Q: The target is a HigA family addiction module antidote protein from Pseudomonadota.

Target sequence: MRTLGYVTPGDVLREEFLEPLAISGRQLARDIGVAPNRISQLLKGERSVTAETALLLAKRFETSPEFWLNLQNSHDLEKARDKLSASGLSFPEWGPHSSVL

Starting nanobody, numbered sequentially: QVQLVESGGGLVQAGGSLRLSCAASGISFRFSTIGWYRQAPGKERELVAGIEGVLGSTYYADSVKGRFTISRDNAKNTVYLQMNSLKPEDTAVYYCAASRAGRIRYDYWGQGTQVTVSS

Predicted complex (target, then binder):
Amino acid sequence: MRTLGYVTPGDVLREEFLEPLAISGRQLARDIGVAPNRISQLLKGERSVTAETALLLAKRFETSPEFWLNLQNSHDLEKARDKLSASGLSFPEWGPHSSVL
Amino acid sequence: QVQLVESGGGLVQAGGSLRLSCAASGISFRFSTIGWYRQAPGKERELVAGIEGVLGSTYYADSVKGRFTISRDNAKNTVYLQMNSLKPEDTAVYYCAASRAGRIRYDYWGQGTQVTVSS
């Protein structure tokens, strides 16, 4: 399995929250007041996490809302990096501790 | 069932180095926030280093900045604390703490490992 970036927020929601807590997608939709198809699409990776959804999930699971948005951004960046690297591009290291002169 | 097991503590002379390990079972560190705390006799537990689960951002207490480094090996489900330039005031029991993914508090604690720095 690749790094964090290939995992969708829906995968994390299912694997780290719903399954361990024995909560169905339908129960989650009821708990946070959204249509069941929005949760199903999120779990399938067909829907991105919006700020509204991040706030609702953060409240329900006692996370920060940034946890969910960062998962989305990391997934999107890794996917785009892999696609562009496959076409021949390379990228510098942007880490906070990279390259000290 | 979640278990965190610390290792790597011991006796070391001032100026020396130790590497602590925290191995987990029953929880994946991939999305967890993990912290190293220490507690000296008669003092409150203090957070000395932490690593955030999604971005991997690190935190260090001022007293250890530049000397301690936290890192994570997701393949081994293990977090490390590299402690360099150790001082007698670093003497404490060191605890690993971990959250469930995305949680804003630490849900699990290890048993602790003793670090003793002689002058």
């Amino acid at each position: 399995m690749r790094t964090l970036g290939y995992v969708t927020p829906g995968d994390v929601l299912r694997e780290e929250f719903l399954e361990p807590l024995a909560i169905s997608g339908r129960q989650l939709a009821r708990d946070i007041g959204v249509a069941p198809n929005r949760i199903s699409q999120l779990l399938k990776g067909e829907r991105s996490v919006t700020a509204e959804t991040a706030l609702l999930l953060a409240k329900r699971f006692e996370t920060s809302p940034e946890f969910w948005l960062n998962l989305q951004n990391s997934h999107d960046l890794e996917k785009a990096r892999d696609k562009l690297s496959a076409s021949g591009l390379s990228f510098p290291e942007w880490g906070p501790h990279s390259s000290v002169l | 069932q979640v278990q965190l097991v610390e290792s790597g503590g011991g006796l070391v002379q001032a100026g020396g180095s130790l590497r602590l390990s925290c191995a987990a079972s029953g929880i994946s560190f991939r999305f967890s926030t993990i912290g190293w705390y220490r507690q000296a006799p008669g003092k409150e537990r203090e957070l000395v280093a932490g690593i955030e689960g999604v971005l991997g951002s690190t935190y260090y207490a001022d007293s250890v900045k530049g000397r301690f480094t936290i890192s994570r090996d997701n393949a081994k489900n293990t977090v490390y604390l590299q402690m360099n330039s150790l001082k007698p005031e670093d003497t404490a029991v060191y605890y690993c703490a971990a959250s469930r993914a995305g949680r804003i508090r630490y849900d699990y604690w290890g048993q602790g490992t003793q670090v003793t720095v002689s002058s």

A: All structures and binding outcomes here are computed predictions, not measurements.

Q: How does changing the binder's V to N at position 54 and G to N at 102 alter recognition?

A: Predicted recognition worsens sharply, with no reliable pose. V54 in CDR2 rests against the target's L4, F67, N70 and L71, while G102 in CDR3 grazes E62 to S64 and F67. Asparagine may be too polar for the first site or too bulky for the second. The starting design remains the current lead.

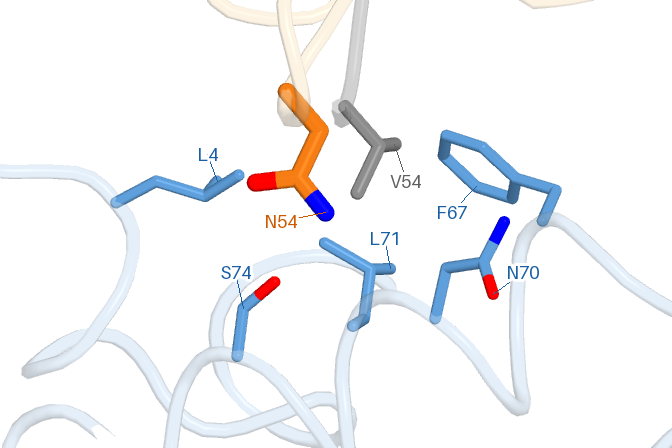
V to N at 54, overlaid on the earlier pose, with the old side chain gray, the new orange, and target L4, F67, N70 and L71 blue. Only one of the repeated predictions is pictured each time, with dashes for its possible hydrogen bonds; the text goes by what most predictions agree on, which may be fewer bonds.

Q: Does S to T at 57 retain, exceed or fall short of the current lead's binding?

A: It is predicted to retain it. Neither side chain touches the target steadily from this CDR2 position. A backbone hydrogen bond between binder I104 and target E62 disappears at no evident cost. The change is not kept.

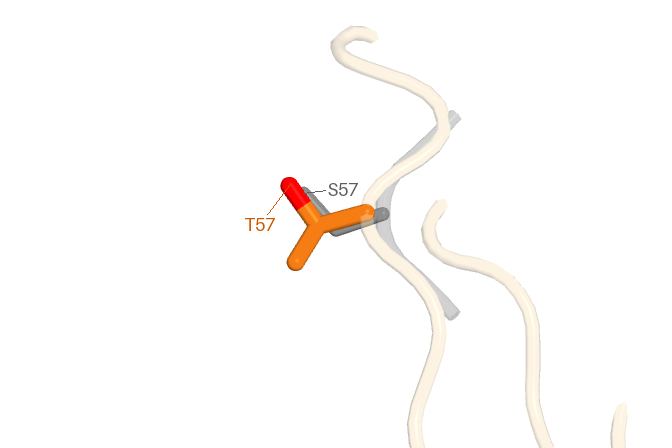
S to T at 57, with no target residue near enough to draw.

Q: Do L to Y at 55 and R to F at 105 give the target a stronger partner?

A: No, a weaker one is predicted, with an uncertain pose. L55 leans on target N70, and R105 forms a salt bridge with target E62. The lost charge or either new ring could be responsible. Both changes are dropped.

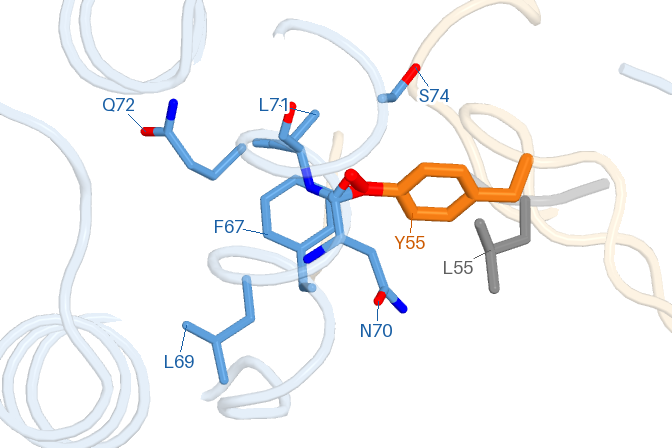
L to Y at 55, near target F67, N70 and L71.

Q: With R to I at 30, F to M at 31 and G to Q at 102, does the binder hold more tightly?

A: Seemingly not; its modelled grip loosens greatly and no dependable pose emerges. In CDR1, R30 only brushes the target, but F31 nestles among target L4, V12, E16, F67 and L71. Methionine may fit that largely greasy patch poorly, or glutamine may crowd 102. None is kept.

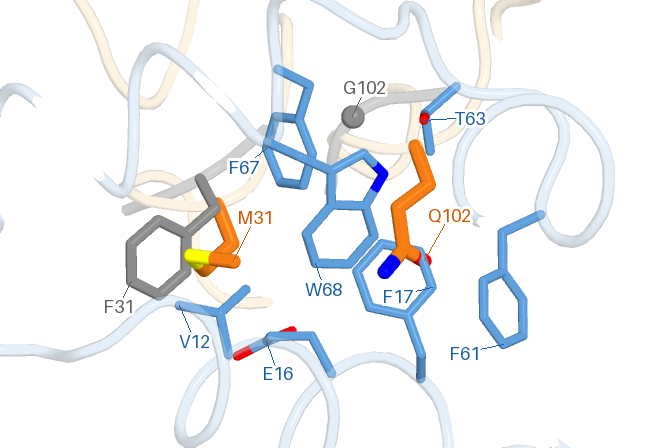
F to M at 31 and G to Q at 102, overlaid on the earlier pose near target V12, E16, T63 and F67.

Q: Evaluate T to S at 33, A to V at 101 and R to G at 103.

A: This variant is predicted to outperform the current lead, and replaces it. V101 keeps alanine's contacts with target E16 and F17 and also reaches F67, plausibly filling hydrophobic space. Position 33 makes no steady contact. The gain comes despite losing R103's salt bridge and I104's backbone bond to target E62, and F31's contact with target E16. No single change can take the credit.

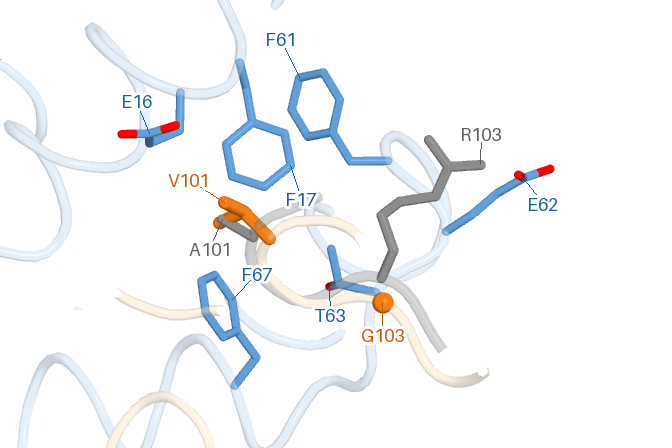
A to V at 101 and R to G at 103, near target E16, F17, E62 and F67.

Q: Which binds more tightly, the current lead or a variant with V to P at 54, V to L at 101 and G to A at 102?

A: The current lead, by a wide predicted margin, so it stays. The variant has no trustworthy pose. Both valines touch target F67, and reshaping them, or adding a methyl at 102, may spoil a close fit.

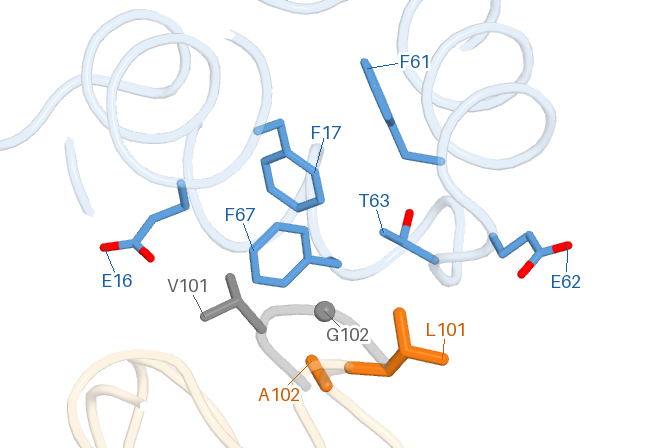
V to L at 101 and G to A at 102, overlaid on the earlier pose near target F17, T63 and F67.

Q: How do V to I at 54, L to F at 55 and V to F at 101 alter recognition?

A: Predicted recognition deteriorates badly, leaving no credible pose, and the variant is discarded. All remain hydrophobic but grow, suggesting limited room somewhere around target F17, F67 and N70.

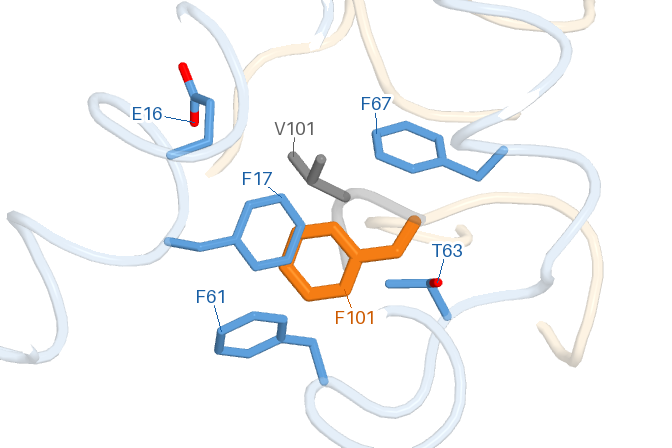
V to F at 101, near target E16, F17 and F67.

Q: Does G to P at 53 retain, exceed or fall short of the current lead's binding?

A: It exceeds it in the prediction and becomes the current lead. Glycine makes no steady contact, whereas proline meets target F67. Its ring offers nonpolar surface to the phenyl group and may also stiffen CDR2.

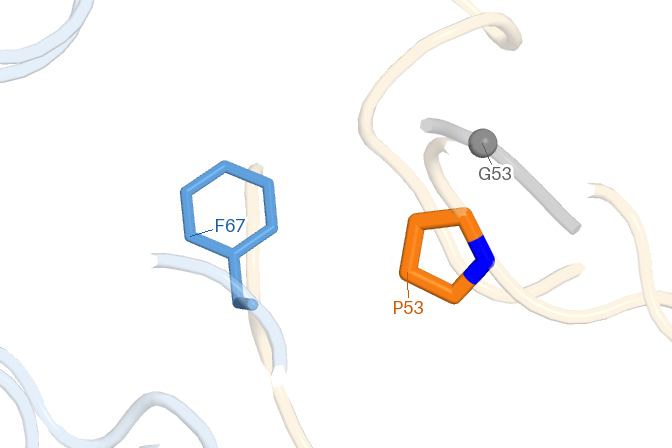
G to P at 53, beside target F67.

Q: Does I to N at 104 make a stronger partner?

A: No, the model expects a weaker one, so isoleucine stays. I104 lies against target T63 and S64, while asparagine makes no steady contact. The backbone hydrogen bond that G102 now makes with target S64 also goes, so isoleucine's bulk probably helps seat CDR3.

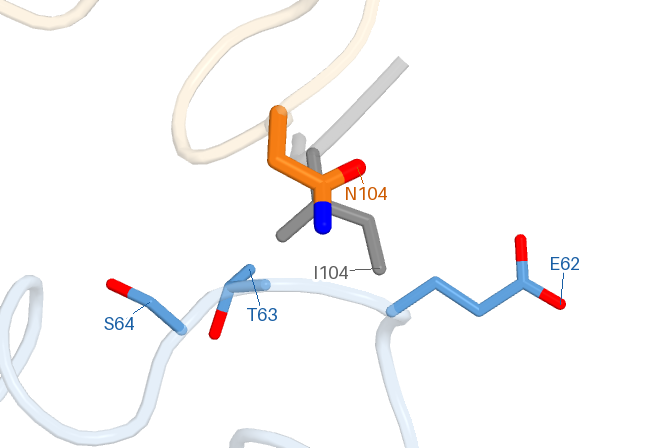
I to N at 104, near target E62, T63 and S64.

Q: Do F to L at 31 and G to S at 102 tighten the hold?

A: Seemingly not; the predicted hold is far looser, with no convincing pose. F31 touches target V12, F67 and L71, and G102 bonds to the backbone of target S64. A side chain at 102 might obstruct that approach, but this pair cannot separate the changes. Neither is kept.

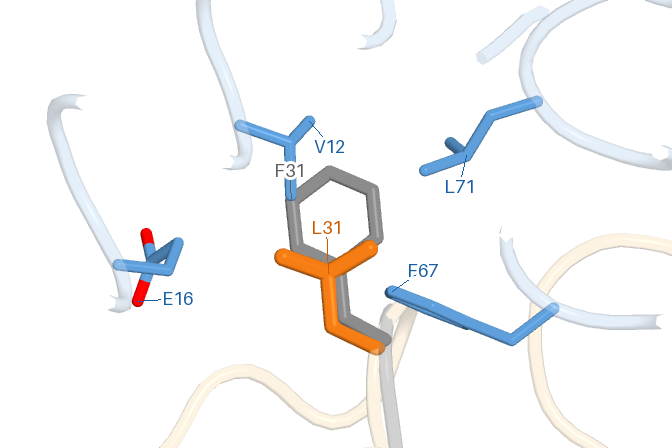
F to L at 31, overlaid on the earlier pose near target V12, F67 and L71.

Q: Evaluate F to S at 31 alone.

A: It is expected to underperform the current lead severely, and is dropped. No reliable pose remains. Small, polar serine probably cannot cover the hydrophobic surface of target V12, F67 and L71.

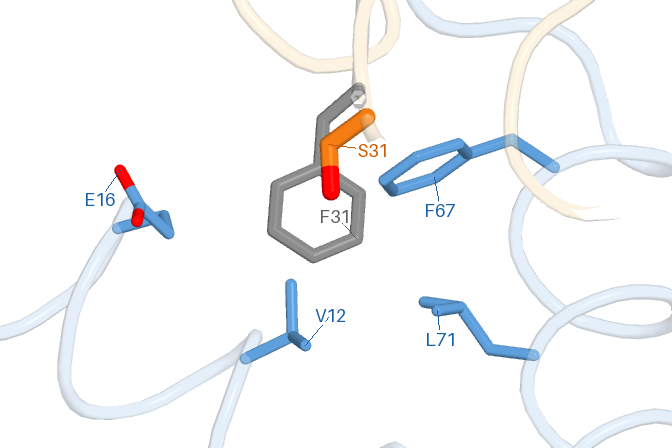
F to S at 31, near target V12, F67 and L71.

Q: Which binds more tightly, the current lead or a variant with L to P at 55, V to A at 101 and G to A at 102?

A: The current lead is predicted far ahead and stays; the variant's placement is unresolved. Alanine at 101 touches target E16 and F17 in the starting design, so suspicion falls more on proline distorting CDR2 near target N70, or alanine crowding the bond to target S64.

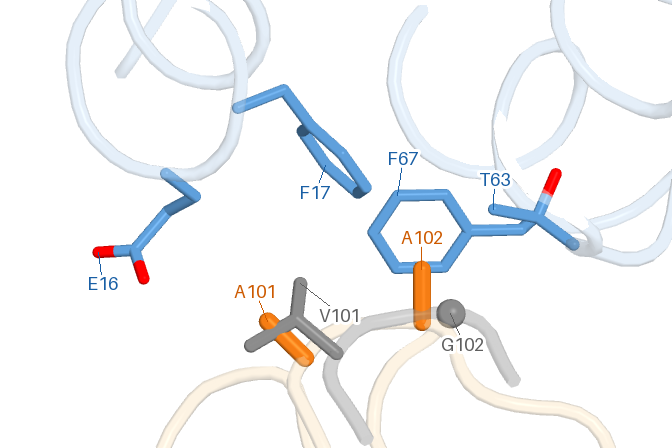
V to A at 101 and G to A at 102, near target F17, T63 and F67.

Q: How do P to R at 53, L to T at 55 and V to I at 101 alter recognition?

A: It becomes much poorer in the model, with no settled pose, so none carries forward. A long, charged arginine replaces proline's compact contact with target F67, a plausible mismatch, though the residues facing target N70 and F17 change too.

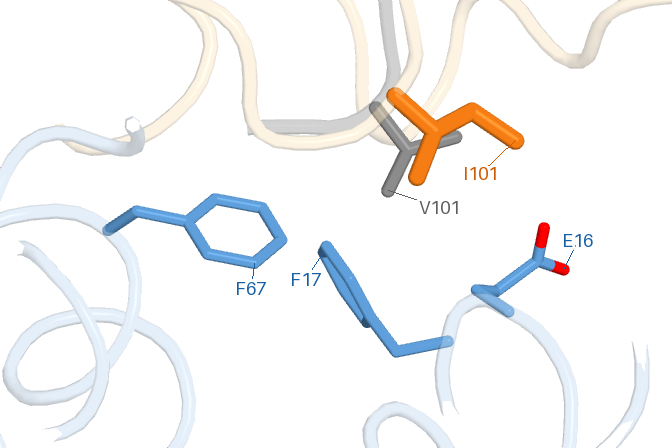
V to I at 101, overlaid on the earlier pose near target E16, F17 and F67.

Q: With R to K at 30, V to M at 54 and L to R at 55, is binding retained, exceeded or reduced?

A: Predicted binding falls far short, without a dependable pose, and the current lead stands. R30 only skims target V7, so the likelier cause is longer side chains disturbing CDR2's fit against target F67, N70 and L71.

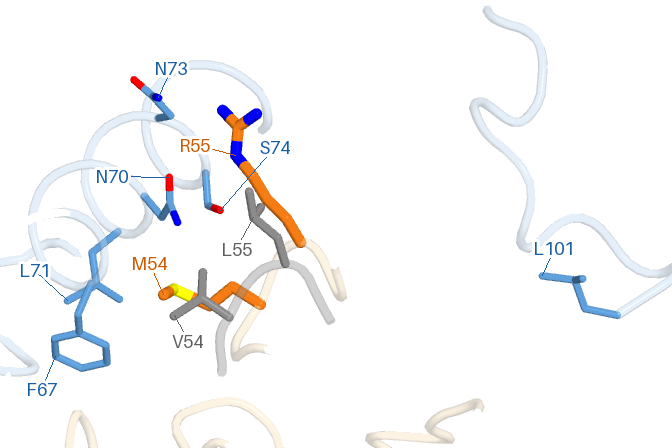
V to M at 54 and L to R at 55, near target F67, N70 and L71.

Q: Do F to L at 31 and S to T at 99 make a stronger partner?

A: Yes, a stronger one is predicted, and it becomes the current lead. L31 keeps target V12 and F67, gives up L71, and adds L4 and E16. Binder S28 gains a hydrogen bond to target E16. Position 99 makes no steady contact but could act indirectly. Since leucine is tolerated here, serine at 102 looks the likelier problem in the earlier pairing.

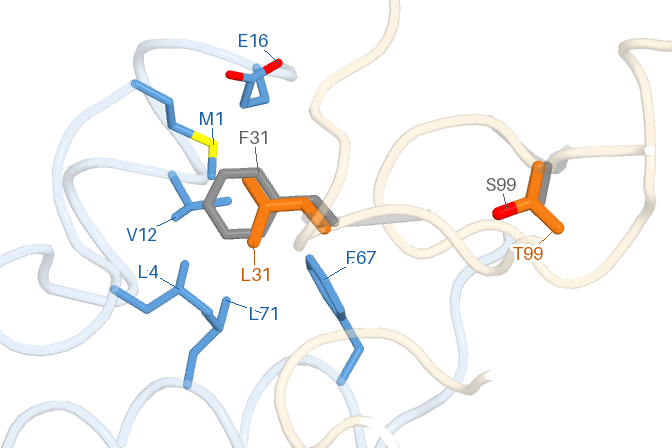
F to L at 31 and S to T at 99, with target L4, V12, E16 and F67.

Q: Do L to F at 31 and P to V at 53 tighten the hold?

A: Seemingly not; the modelled grip loosens, and both are dropped. F31 trades target L4 for L71, and V53 still touches F67, but the pose shifts. Binder S28 loses its bond to target E16, V101 leaves target F67, and I104 leaves target T63. Either change might displace the loops.

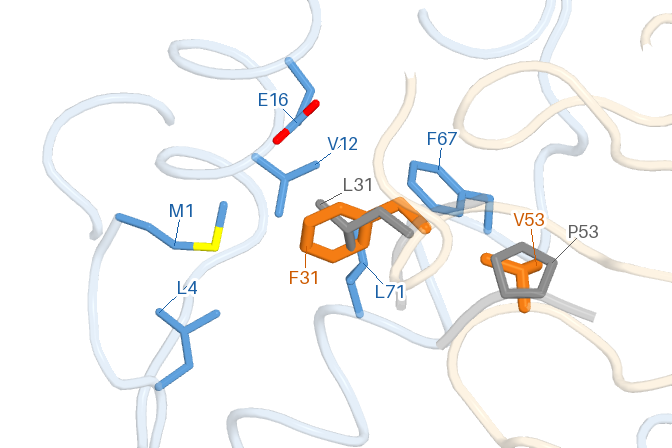
L to F at 31 and P to V at 53, near target L4, V12, F67 and L71.

Q: Evaluate R to L at 30, I to M at 34 and Y to F at 106.

A: The variant is predicted to outperform the current lead and takes its place. R30 by now touches target M1 and L4; leucine suits those nonpolar neighbours and adds T3. Binder framework residues N74 and A75 now meet target R2, with N74 hydrogen bonding to its backbone. Positions 34 and 106 make no steady contact, though they may contribute indirectly.

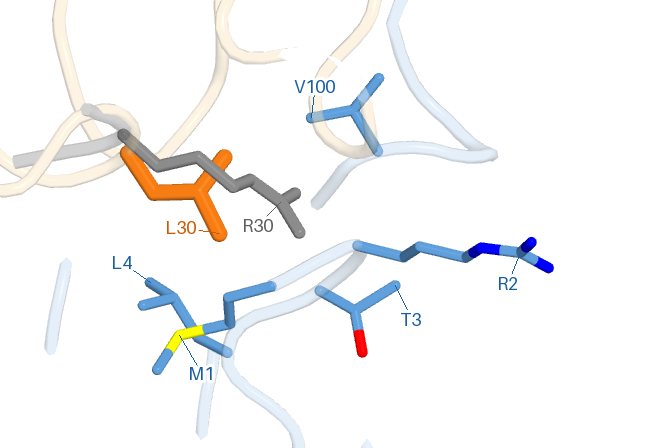
R to L at 30, near target M1, R2, T3 and L4.

Q: Which binds more tightly, the current lead or the variant with V to H at 54?

A: The current lead, by a large computed margin, so valine stays. Histidine keeps target L71 but loses F67 and N70. Binder P53 also leaves target F67, L30 leaves T3, and N74 loses its bond to R2. The larger, more polar ring probably pries the surfaces apart.

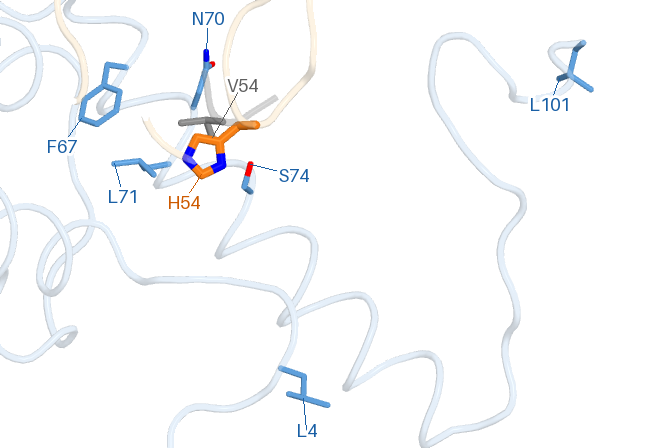
V to H at 54, near target F67, N70 and L71.

Q: Which design is best overall?

A: The variant that adds L30, M34 and F106. It is predicted to bind far better than the start, with a confidently modelled interface.

Final sequence: QVQLVESGGGLVQAGGSLRLSCAASGISFLLSSMGWYRQAPGKERELVAGIEPVLGSTYYADSVKGRFTISRDNAKNTVYLQMNSLKPEDTAVYYCAATRVGGIRFDYWGQGTQVTVSS

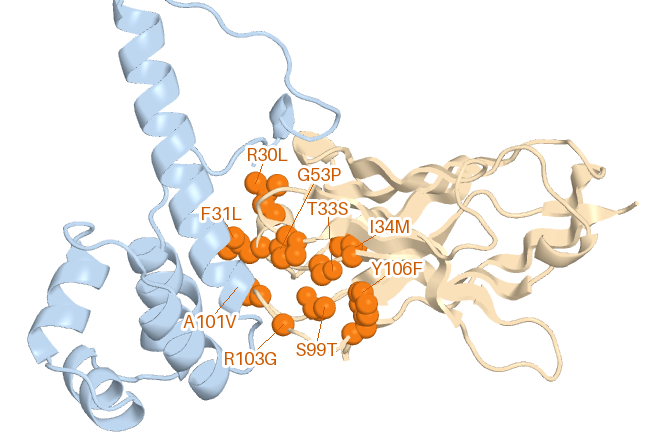
The final complex, target pale blue and binder pale orange, with side chains that differ from the start as orange spheres.

Q: What does this target want from a binder?

A: The predictions favor compact hydrophobic side chains around target F67: leucine at binder position 31, proline at 53, and valine at 54 and 101, with L55 against target N70. They favor glycine at 102, bonding to the backbone of target S64, supported by isoleucine at 104. At the edges, binder L30, N74 and A75 engage the target's N terminus, and S28 bonds to target E16. Salt bridges to target E62 appear dispensable.

The predictions disfavor serine at 31, histidine at 54 and asparagine at 104. Other replacements at 54 or 55, residues larger than valine at 101 and any side chain at 102 also look risky, though those appear only in combination with other changes.